Shaping a nanobody against an actinomycete (2Fe-2S)-binding protein

The target is a (2Fe-2S)-binding protein from Actinomycetes, and the sequence used here may be just one domain of it.

Target sequence: MTAEAIRVARTDATGNTVLEVEIYGSTHVLDWPPGKKLLDVLLDAGIDAPYVCRESACATCICSVKSGQTRMLMNESLIDSEVADGFTLACQTLPESDRVQIFFDG

Starting nanobody (VHH): EVQLVESGGGLVQPGGSLRLSCAASGRTDSIHSMGWFRQAPGQEREFVALITFKGEGTDYSDSAKGRFTISRDNAKNTVYLQMNSLKPEDTGVYFCAALVLSRNPRWYWGQGTQVTVSS

Backbone model:
């Protein structure tokens, strides 16, 4: 698999990211479309994920990326080392890999 | 492992001021940030202000900008919310909250203090 093929696979319009989220003691497997924010995927699926501001300012939606790759649209609350440790703000998070595993501690 | 105690709420006339305090105790060395949220009856909880302990960042909701100031006393693990030019729409229960980052992020919440802005 070349680097170009890997990049194309991650942006393939026919393939949604497989989202595995552990929250409140339950595990959910969902389709995560490209360009859709993690928080919106969870709320649209009826999962009561934590949030308040939705603008990256309050960090209430913070969660851990346990595997896979993501990026944030905006980040006013986390420093670079925290992002490197796998923390992300669900209200700003987009998928960057074929499979992403997310954990909310509660 | 973190306990939060709010104080400073009360009844105040429109245009008045209040200063809320939140003292953190317990395992406070891992606190990433502390902040204030509020909830009026029949409304969802609303973000007011946040202060991060590293990088000294502050964030405010649009409704708080220019009227409210969040600050902290590092020696006491205490944050304050100075609320000026209070309006009836500021009425609600104000909750202190702390984000602790260790292996996983965790929010801790106080019990809330009532702020009532009324003639």
């Amino acid at each position: 698999m070349t680097a170009e093929a890997i990049r194309v696979a991650r942006t393939d319009a026919t393939g949604n990211t497989v989202l595995e989220v552990e929250i409140y003691g339950s595990t959910h497997v969902l389709d995560w479309p490209p360009g859709k924010k993690l928080l919106d995927v969870l709320l649209d699926a009826g999962i009561d994920a934590p949030y308040v501001c939705r603008e990256s300012a309050c960090a209430t939606c913070i969660c851990s990326v346990k595997s896979g790759q993501t990026r944030m649209l905006m980040n006013e609350s986390l420093i670079d080392s925290e992002v490197a440790d796998g923390f992300t703000l669900a209200c700003q998070t987009l998928p960057e890999s074929d499979r992403v595993q997310i954990f909310f501690d509660g | 492992e973190v306990q939060l105690v709010e104080s400073g709420g009360g009844l105040v006339q429109p245009g008045g001021s209040l200063r809320l305090s939140c003292a953190a105790s317990g395992r406070t060395d891992s606190i990433h940030s502390m902040g204030w949220f509020r909830q009026a009856p029949g409304q969802e909880r609303e973000f007011v202000a946040l202060i991060t302990f590293k990088g000294e960042g502050t964030d405010y909701s649009d409704s708080a900008k220019g009227r409210f100031t969040i600050s902290r006393d590092n020696a006491k693990n205490t944050v304050y919310l100075q609320m000026n030019s209070l309006k009836p729409e500021d009425t609600g229960v104000y909750f202190c909250a702390a984000l602790v980052l260790s292996r996983n992020p965790r929010w801790y919440w106080g019990q809330g203090t009532q702020v009532t802005v009324s003639s």

Numbering runs sequentially along each chain, without an antibody numbering scheme. The site on the target includes a loop containing V52 and A57 to T60, strand residues I62 to K66, F87 and F103, a loop from E76 to I79, the helical residue E82, and the chain's end at D105 and G106.

All structures here are computed, and every effect comes from a prediction model's score for the interface, with nothing measured. Each variant adds mutations to the best nanobody so far, called the incumbent, and is compared with it.

What happens when CDR3 of the starting design takes L101F and N104P? The pair is predicted to diminish binding. In the incumbent, L101 lies against the target's E82 and F87, while N104 hydrogen-bonds to the target's S64 and K66 and touches its F103. The variant cannot be placed reliably, so its contacts are unknown. Proline lacks asparagine's amide and restricts the backbone, and phenylalanine is bulkier than leucine, so either could be responsible.

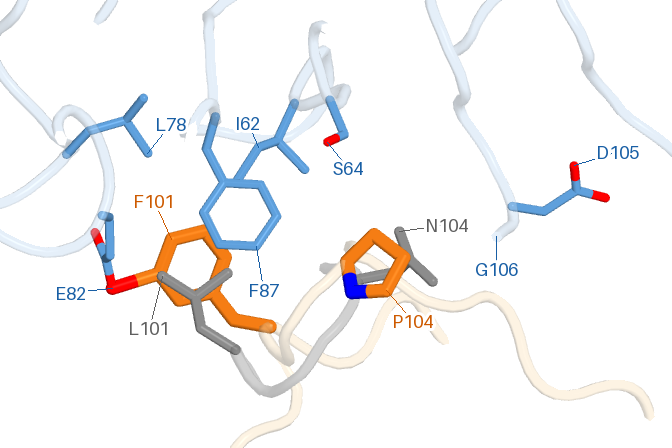
N104P and L101F near target residues I62, S64, E82 and F87, with old side chains gray, new ones orange and the target's residues blue. Dashes in these pictures mark polar contacts in a single prediction; some don't hold up in repeat predictions, and the text doesn't count them.

How does L101V fare alongside R106H, also in CDR3? This variant is inferior by the score, and its position on the target is uncertain. Valine may be too short to reach the target's E82 and F87 as leucine does. The binder's R106 only grazes the target's D105, but histidine would give up most of the positive charge near that acid.

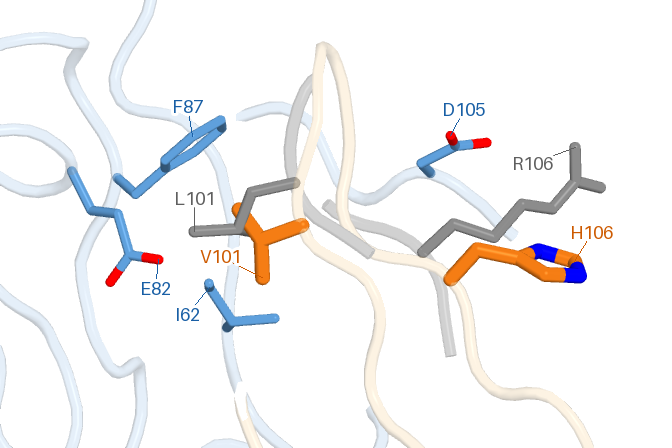
L101V and R106H with target residues I62, E82, F87 and D105.

What about K54I in CDR2, with L99I and S102V in CDR3? The set is predicted to be neutral, so the starting design stays. The binder's I54 reaches the target's I79, where lysine had no steady partner. Its residue 99 shifts from the target's I62 to A59, and V102, like the serine before it, only brushes the target's F87. The binder's H32 and L101 gain contacts, while its F37, F47 and W107 lose some. Gains and losses appear to cancel.

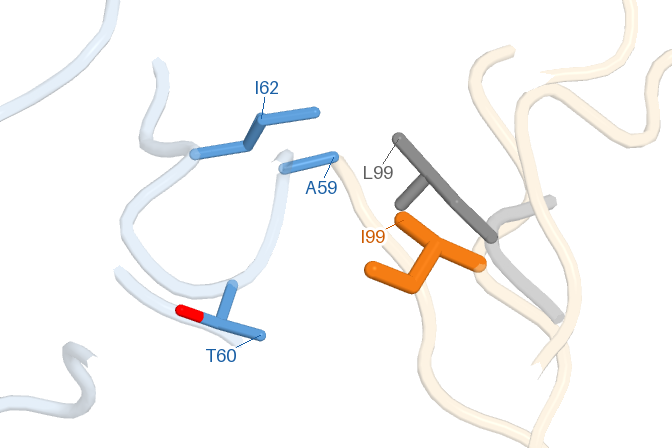
L99I beside target residues A59, T60 and I62.

What follows from L50A and D59W in CDR2, plus L99W? The combination is predicted to be deleterious, and no dependable complex emerges. In the incumbent, L50, D59 and L99 rest on the target's C58, A57 and I62, respectively. Alanine could leave a gap and the tryptophans could crowd their neighbours, but these effects cannot be separated.

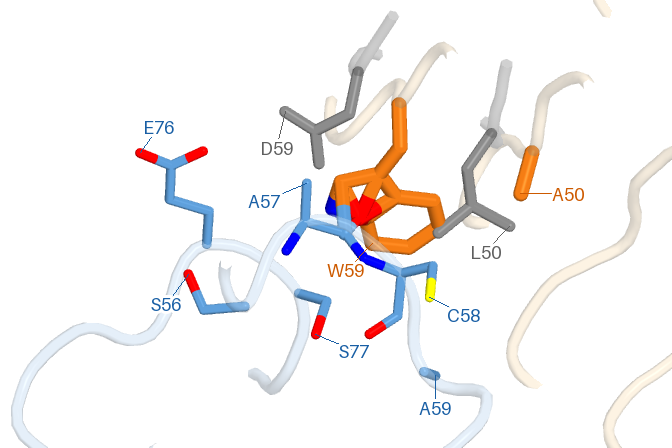
D59W and L50A with target residues A57, C58, A59 and E76.

Does H32R in CDR1, paired with P105H in CDR3, change the picture? Binding is predicted to diminish, with no trustworthy placement of the nanobody. The binder's H32 hydrogen-bonds to the target's E82, a partner that should also suit arginine. Its P105 nestles against the target's I62, C63 and F87. A larger, polar histidine on that largely nonpolar patch is the likelier problem, though this is an inference.

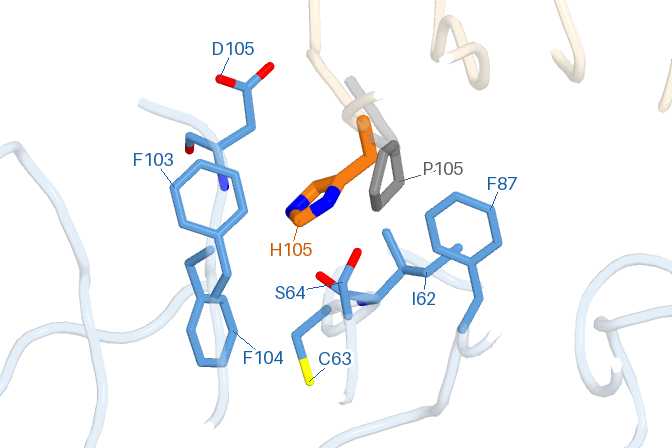
P105H among target residues I62, C63, S64 and F87.

How do D59E and R106W compare with the incumbent? They are inferior by the score and leave the binding arrangement unresolved. The binder's D59 sits near the target's E76, negative charge against negative charge, and glutamate keeps that mismatch. Tryptophan, meanwhile, removes a positive charge near the target's D105.

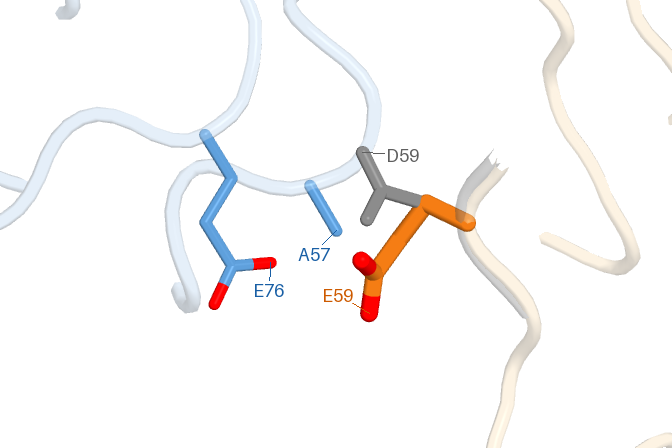
D59E near target residues A57 and E76, with the variant laid onto the earlier design's pose.

What do H32Y, D59I and L101Y do together? They are predicted to be deleterious, and again the model settles on no clear complex. Isoleucine removes the acid near the target's E76, but that does not carry the set. The tyrosines replace residues that both contact the target's E82, and perhaps that corner lacks room for them.

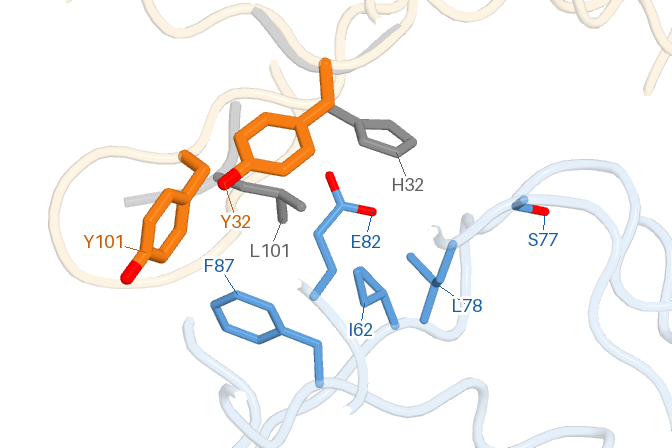
H32Y and L101Y near target residues S77, E82 and F87, with the variant laid onto the earlier design's pose.

What comes of two modest changes, L50I and N104S? The score places this variant below the incumbent, and its modelled position is unreliable. Isoleucine keeps a nonpolar side chain of equal size for the target's C58. Serine remains polar but is shorter than asparagine, and may fail to reach the target's S64 and K66.

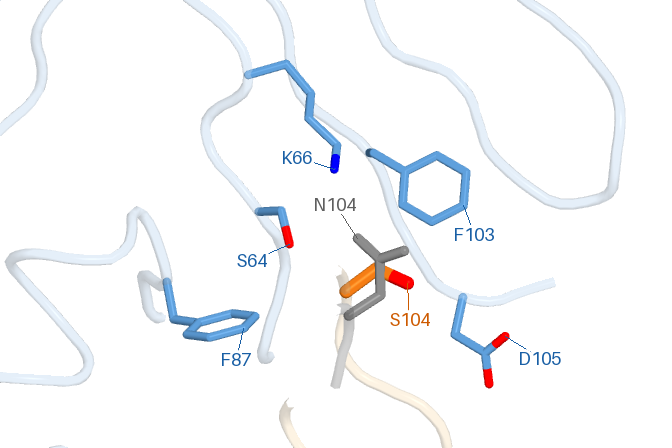
N104S with target residues S64, K66 and F103.

And L50M with P105W? This pair is predicted to diminish binding, with no convincing fit to inspect. Methionine offers a more flexible partner for the target's C58, while tryptophan puts a large ring system where proline meets the target's I62, C63 and F87. Both replacements of P105 have now come in inferior variants, consistent with a need for its compact ring.

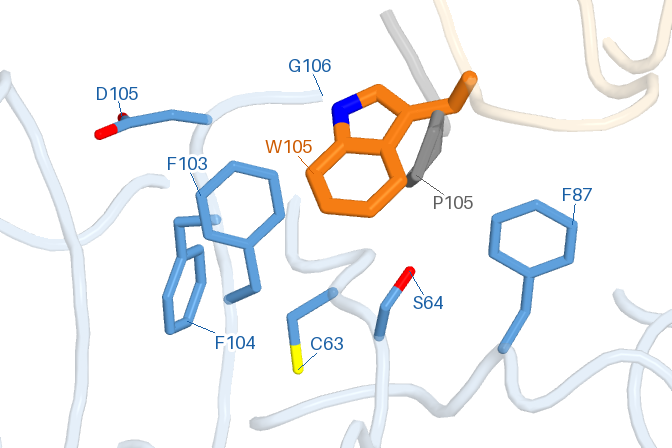
P105W with target residues C63, F87 and F103.

What happens with H32R, K54S and W107N, one mutation in each CDR? They are predicted to boost binding greatly, and the variant becomes the incumbent. Where histidine made a hydrogen bond, the binder's R32 forms a salt bridge with the target's E82 and also hydrogen-bonds to the backbone of its S77. The binder's residue 54 still has no steady contact. Its W107 lay on the target's A59 and T60 and bonded to the A59 backbone. N107 instead bonds to the backbone of the target's T60 and G106, including a main-chain link to G106. No mutation is isolated, but the result makes P105H the stronger suspect in the earlier H32R variant.

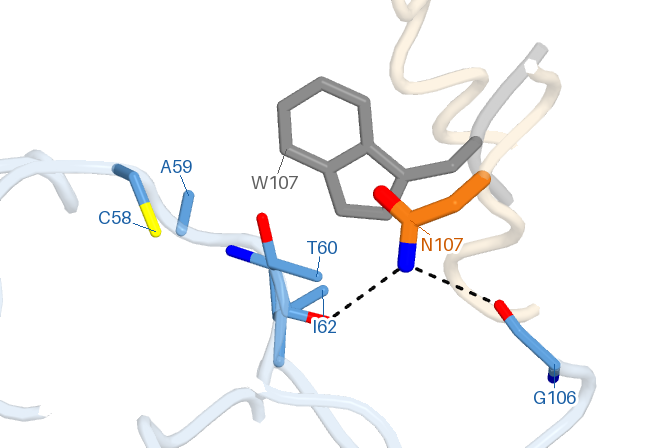
W107N with target residues A59, T60 and G106.

On this background, how do E56L, D59I and N104W fare? They are far inferior by the score. The binder's residue 56 has no steady contact either way, and I59 trades the nearby like charge for packing on the target's A57 and C58. The binder's W104 touches the target's S64 and F103, but the hydrogen bonds to S64 and K66 are gone, as is the main-chain link from N107 to the target's G106. The loss of these polar contacts plausibly outweighs the added packing.

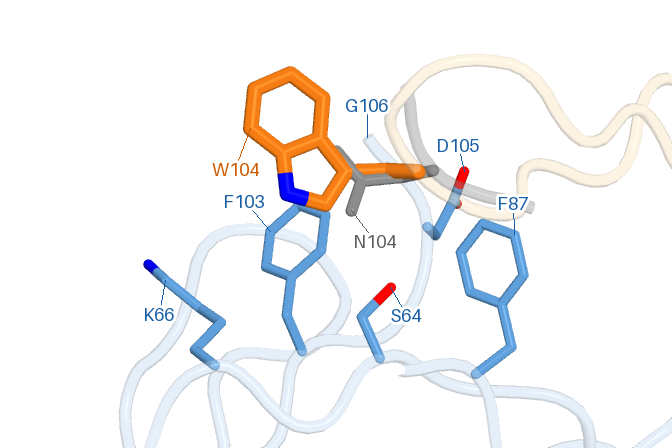
N104W with target residues S64, K66 and F103.

What about L99I with S102R? The pair is predicted to be strongly deleterious, and the nanobody no longer docks with any certainty. The binder's L99 contacts the target's I62, and its S102 skims the target's F87. Since L99I appeared in a neutral variant earlier, suspicion falls on the long, charged arginine, although the background and accompanying mutations differ.

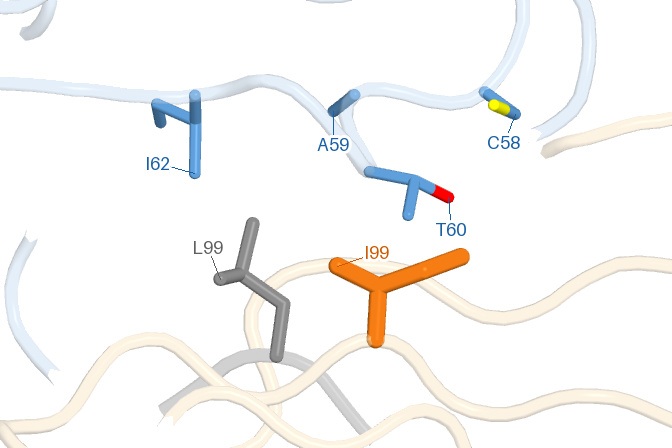
L99I near target residues C58, A59, T60 and I62.

Do T52I in CDR2 and R103G in CDR3 make a difference? They are predicted to be beneficial, and both are carried forward. The binder's I52 just reaches the target's S77, where threonine had no steady partner, and its residue 103 only brushes the target's F87 before and after. These contacts do not explain the gain. Glycine may let CDR3 bend more comfortably, but that is conjecture.

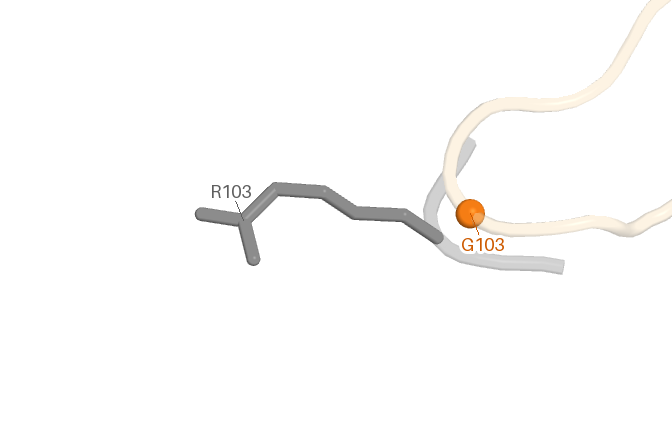
R103G, with no target residue close enough to be drawn.

What does CDR2 make of L50I with D59R? A large boost in binding is predicted, making this the new incumbent. The binder's I50 rests on the target's C58, as leucine did. Its R59 gives up aspartate's contact with the target's A57, but lies against the target's E76 and hydrogen-bonds to that residue's backbone. The binder's E56 also gains a contact with the target's I79. Charge reversal beside E76 is the natural explanation, and would fit the inferior variants with glutamate, isoleucine or tryptophan here, none of which supplies a positive charge.

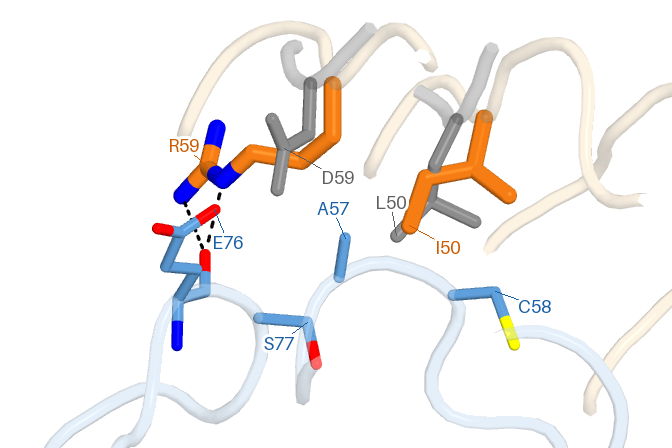
D59R and L50I with target residues A57, C58, E76 and S77.

How does the incumbent respond to R32K and R106L? The variant is inferior by the score. The binder's K32 keeps both the salt bridge to the target's E82 and the bond to its S77 backbone. The binder's L106 touches the target's D105 as arginine did, but without a complementary charge, and neighbouring N107 loses its hydrogen bonds to the target's G106. The changed contacts point toward R106L, without isolating it.

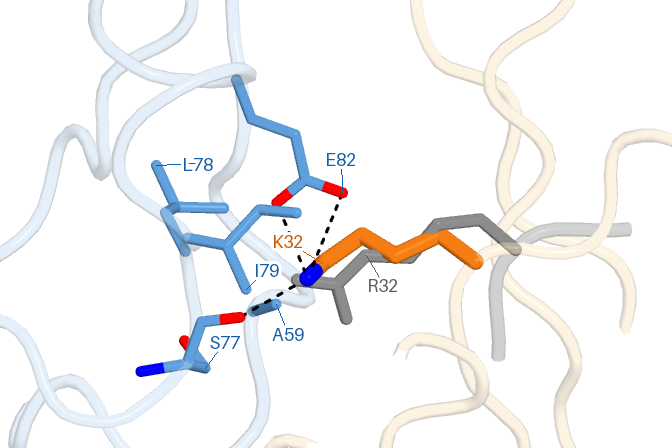
R32K with target residues S77, I79 and E82.

What if I50L and N107W restore two starting residues? The effect is predicted to be neutral, and the incumbent stays. The binder's L50 still meets the target's C58. Its W107 gives up the bonds to the target's T60 and G106 but regains its hold on A59, while the binder's F37 and W109 pick up contacts with T60. Unless the two reversions offset each other, this suggests that the earlier large gains owed more to H32R or K54S, and to D59R, than to positions 50 and 107.

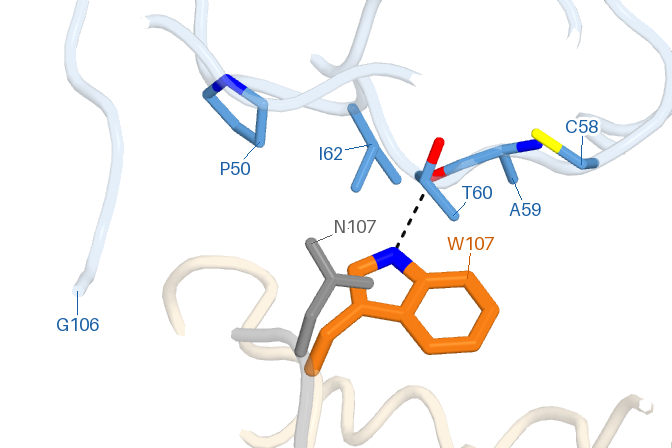
N107W with target residues A59, T60, I62 and G106.

How do S54N and L99F fare? They are predicted to diminish binding sharply. The binder's residue 54 only skims the target's I79 in either form. Its F99 lies on the target's A59 and T60, whereas leucine lay on I62. Some packing is gained elsewhere, but the binder's N104 loses its bond to the target's S64, and N107 loses its packing on T60 and its main-chain link to G106. The larger ring may push CDR3 out of position.

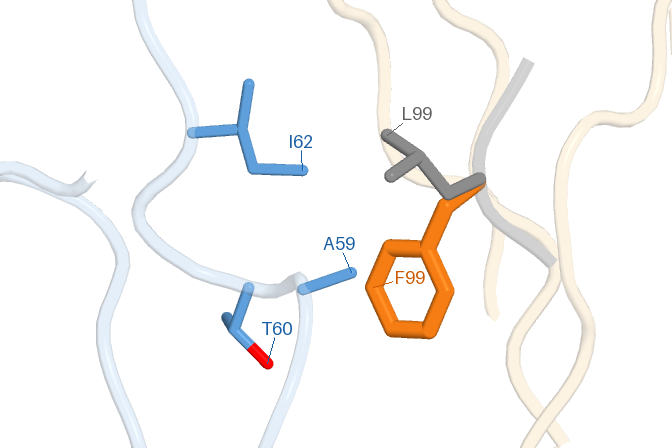
L99F beside target residues A59, T60 and I62.

The best design overall carries H32R, L50I, T52I, K54S, D59R, R103G and W107N. It is far superior to the start by the score, and its interface is predicted with confidence.

Final sequence: EVQLVESGGGLVQPGGSLRLSCAASGRTDSIRSMGWFRQAPGQEREFVAIIIFSGEGTRYSDSAKGRFTISRDNAKNTVYLQMNSLKPEDTGVYFCAALVLSGNPRNYWGQGTQVTVSS

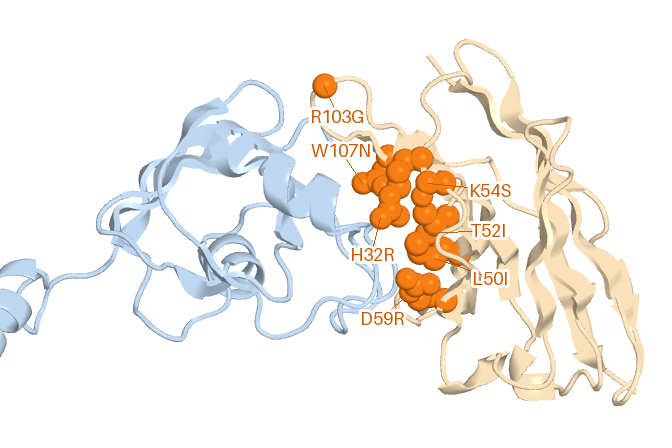
The final complex, with the target pale blue, the binder pale orange and side chains that differ from the start as orange spheres.

What does this target want from a binder? The predictions favor positive side chains facing its acids: arginine at binder position 32 for the target's E82, at 59 for its E76 and, more tentatively, at 106 for its D105. They favor nonpolar cover of the target's C58 by the binder's F37, F47 and either isoleucine or leucine at 50. In CDR3, they favor keeping L99, L101 and P105 over the target's I62 and F87 patch, and N104 for hydrogen bonds to the target's S64 and K66. Binder position 107 appears to accept asparagine or tryptophan, and the best design has small residues at 54, 102 and 103.

The predictions argue against an acid at binder position 59, aromatic rings at 99, 101, 104 or 105, and arginine at 102. Because every variant combines mutations, these preferences are inferences from recurring patterns and modelled contacts.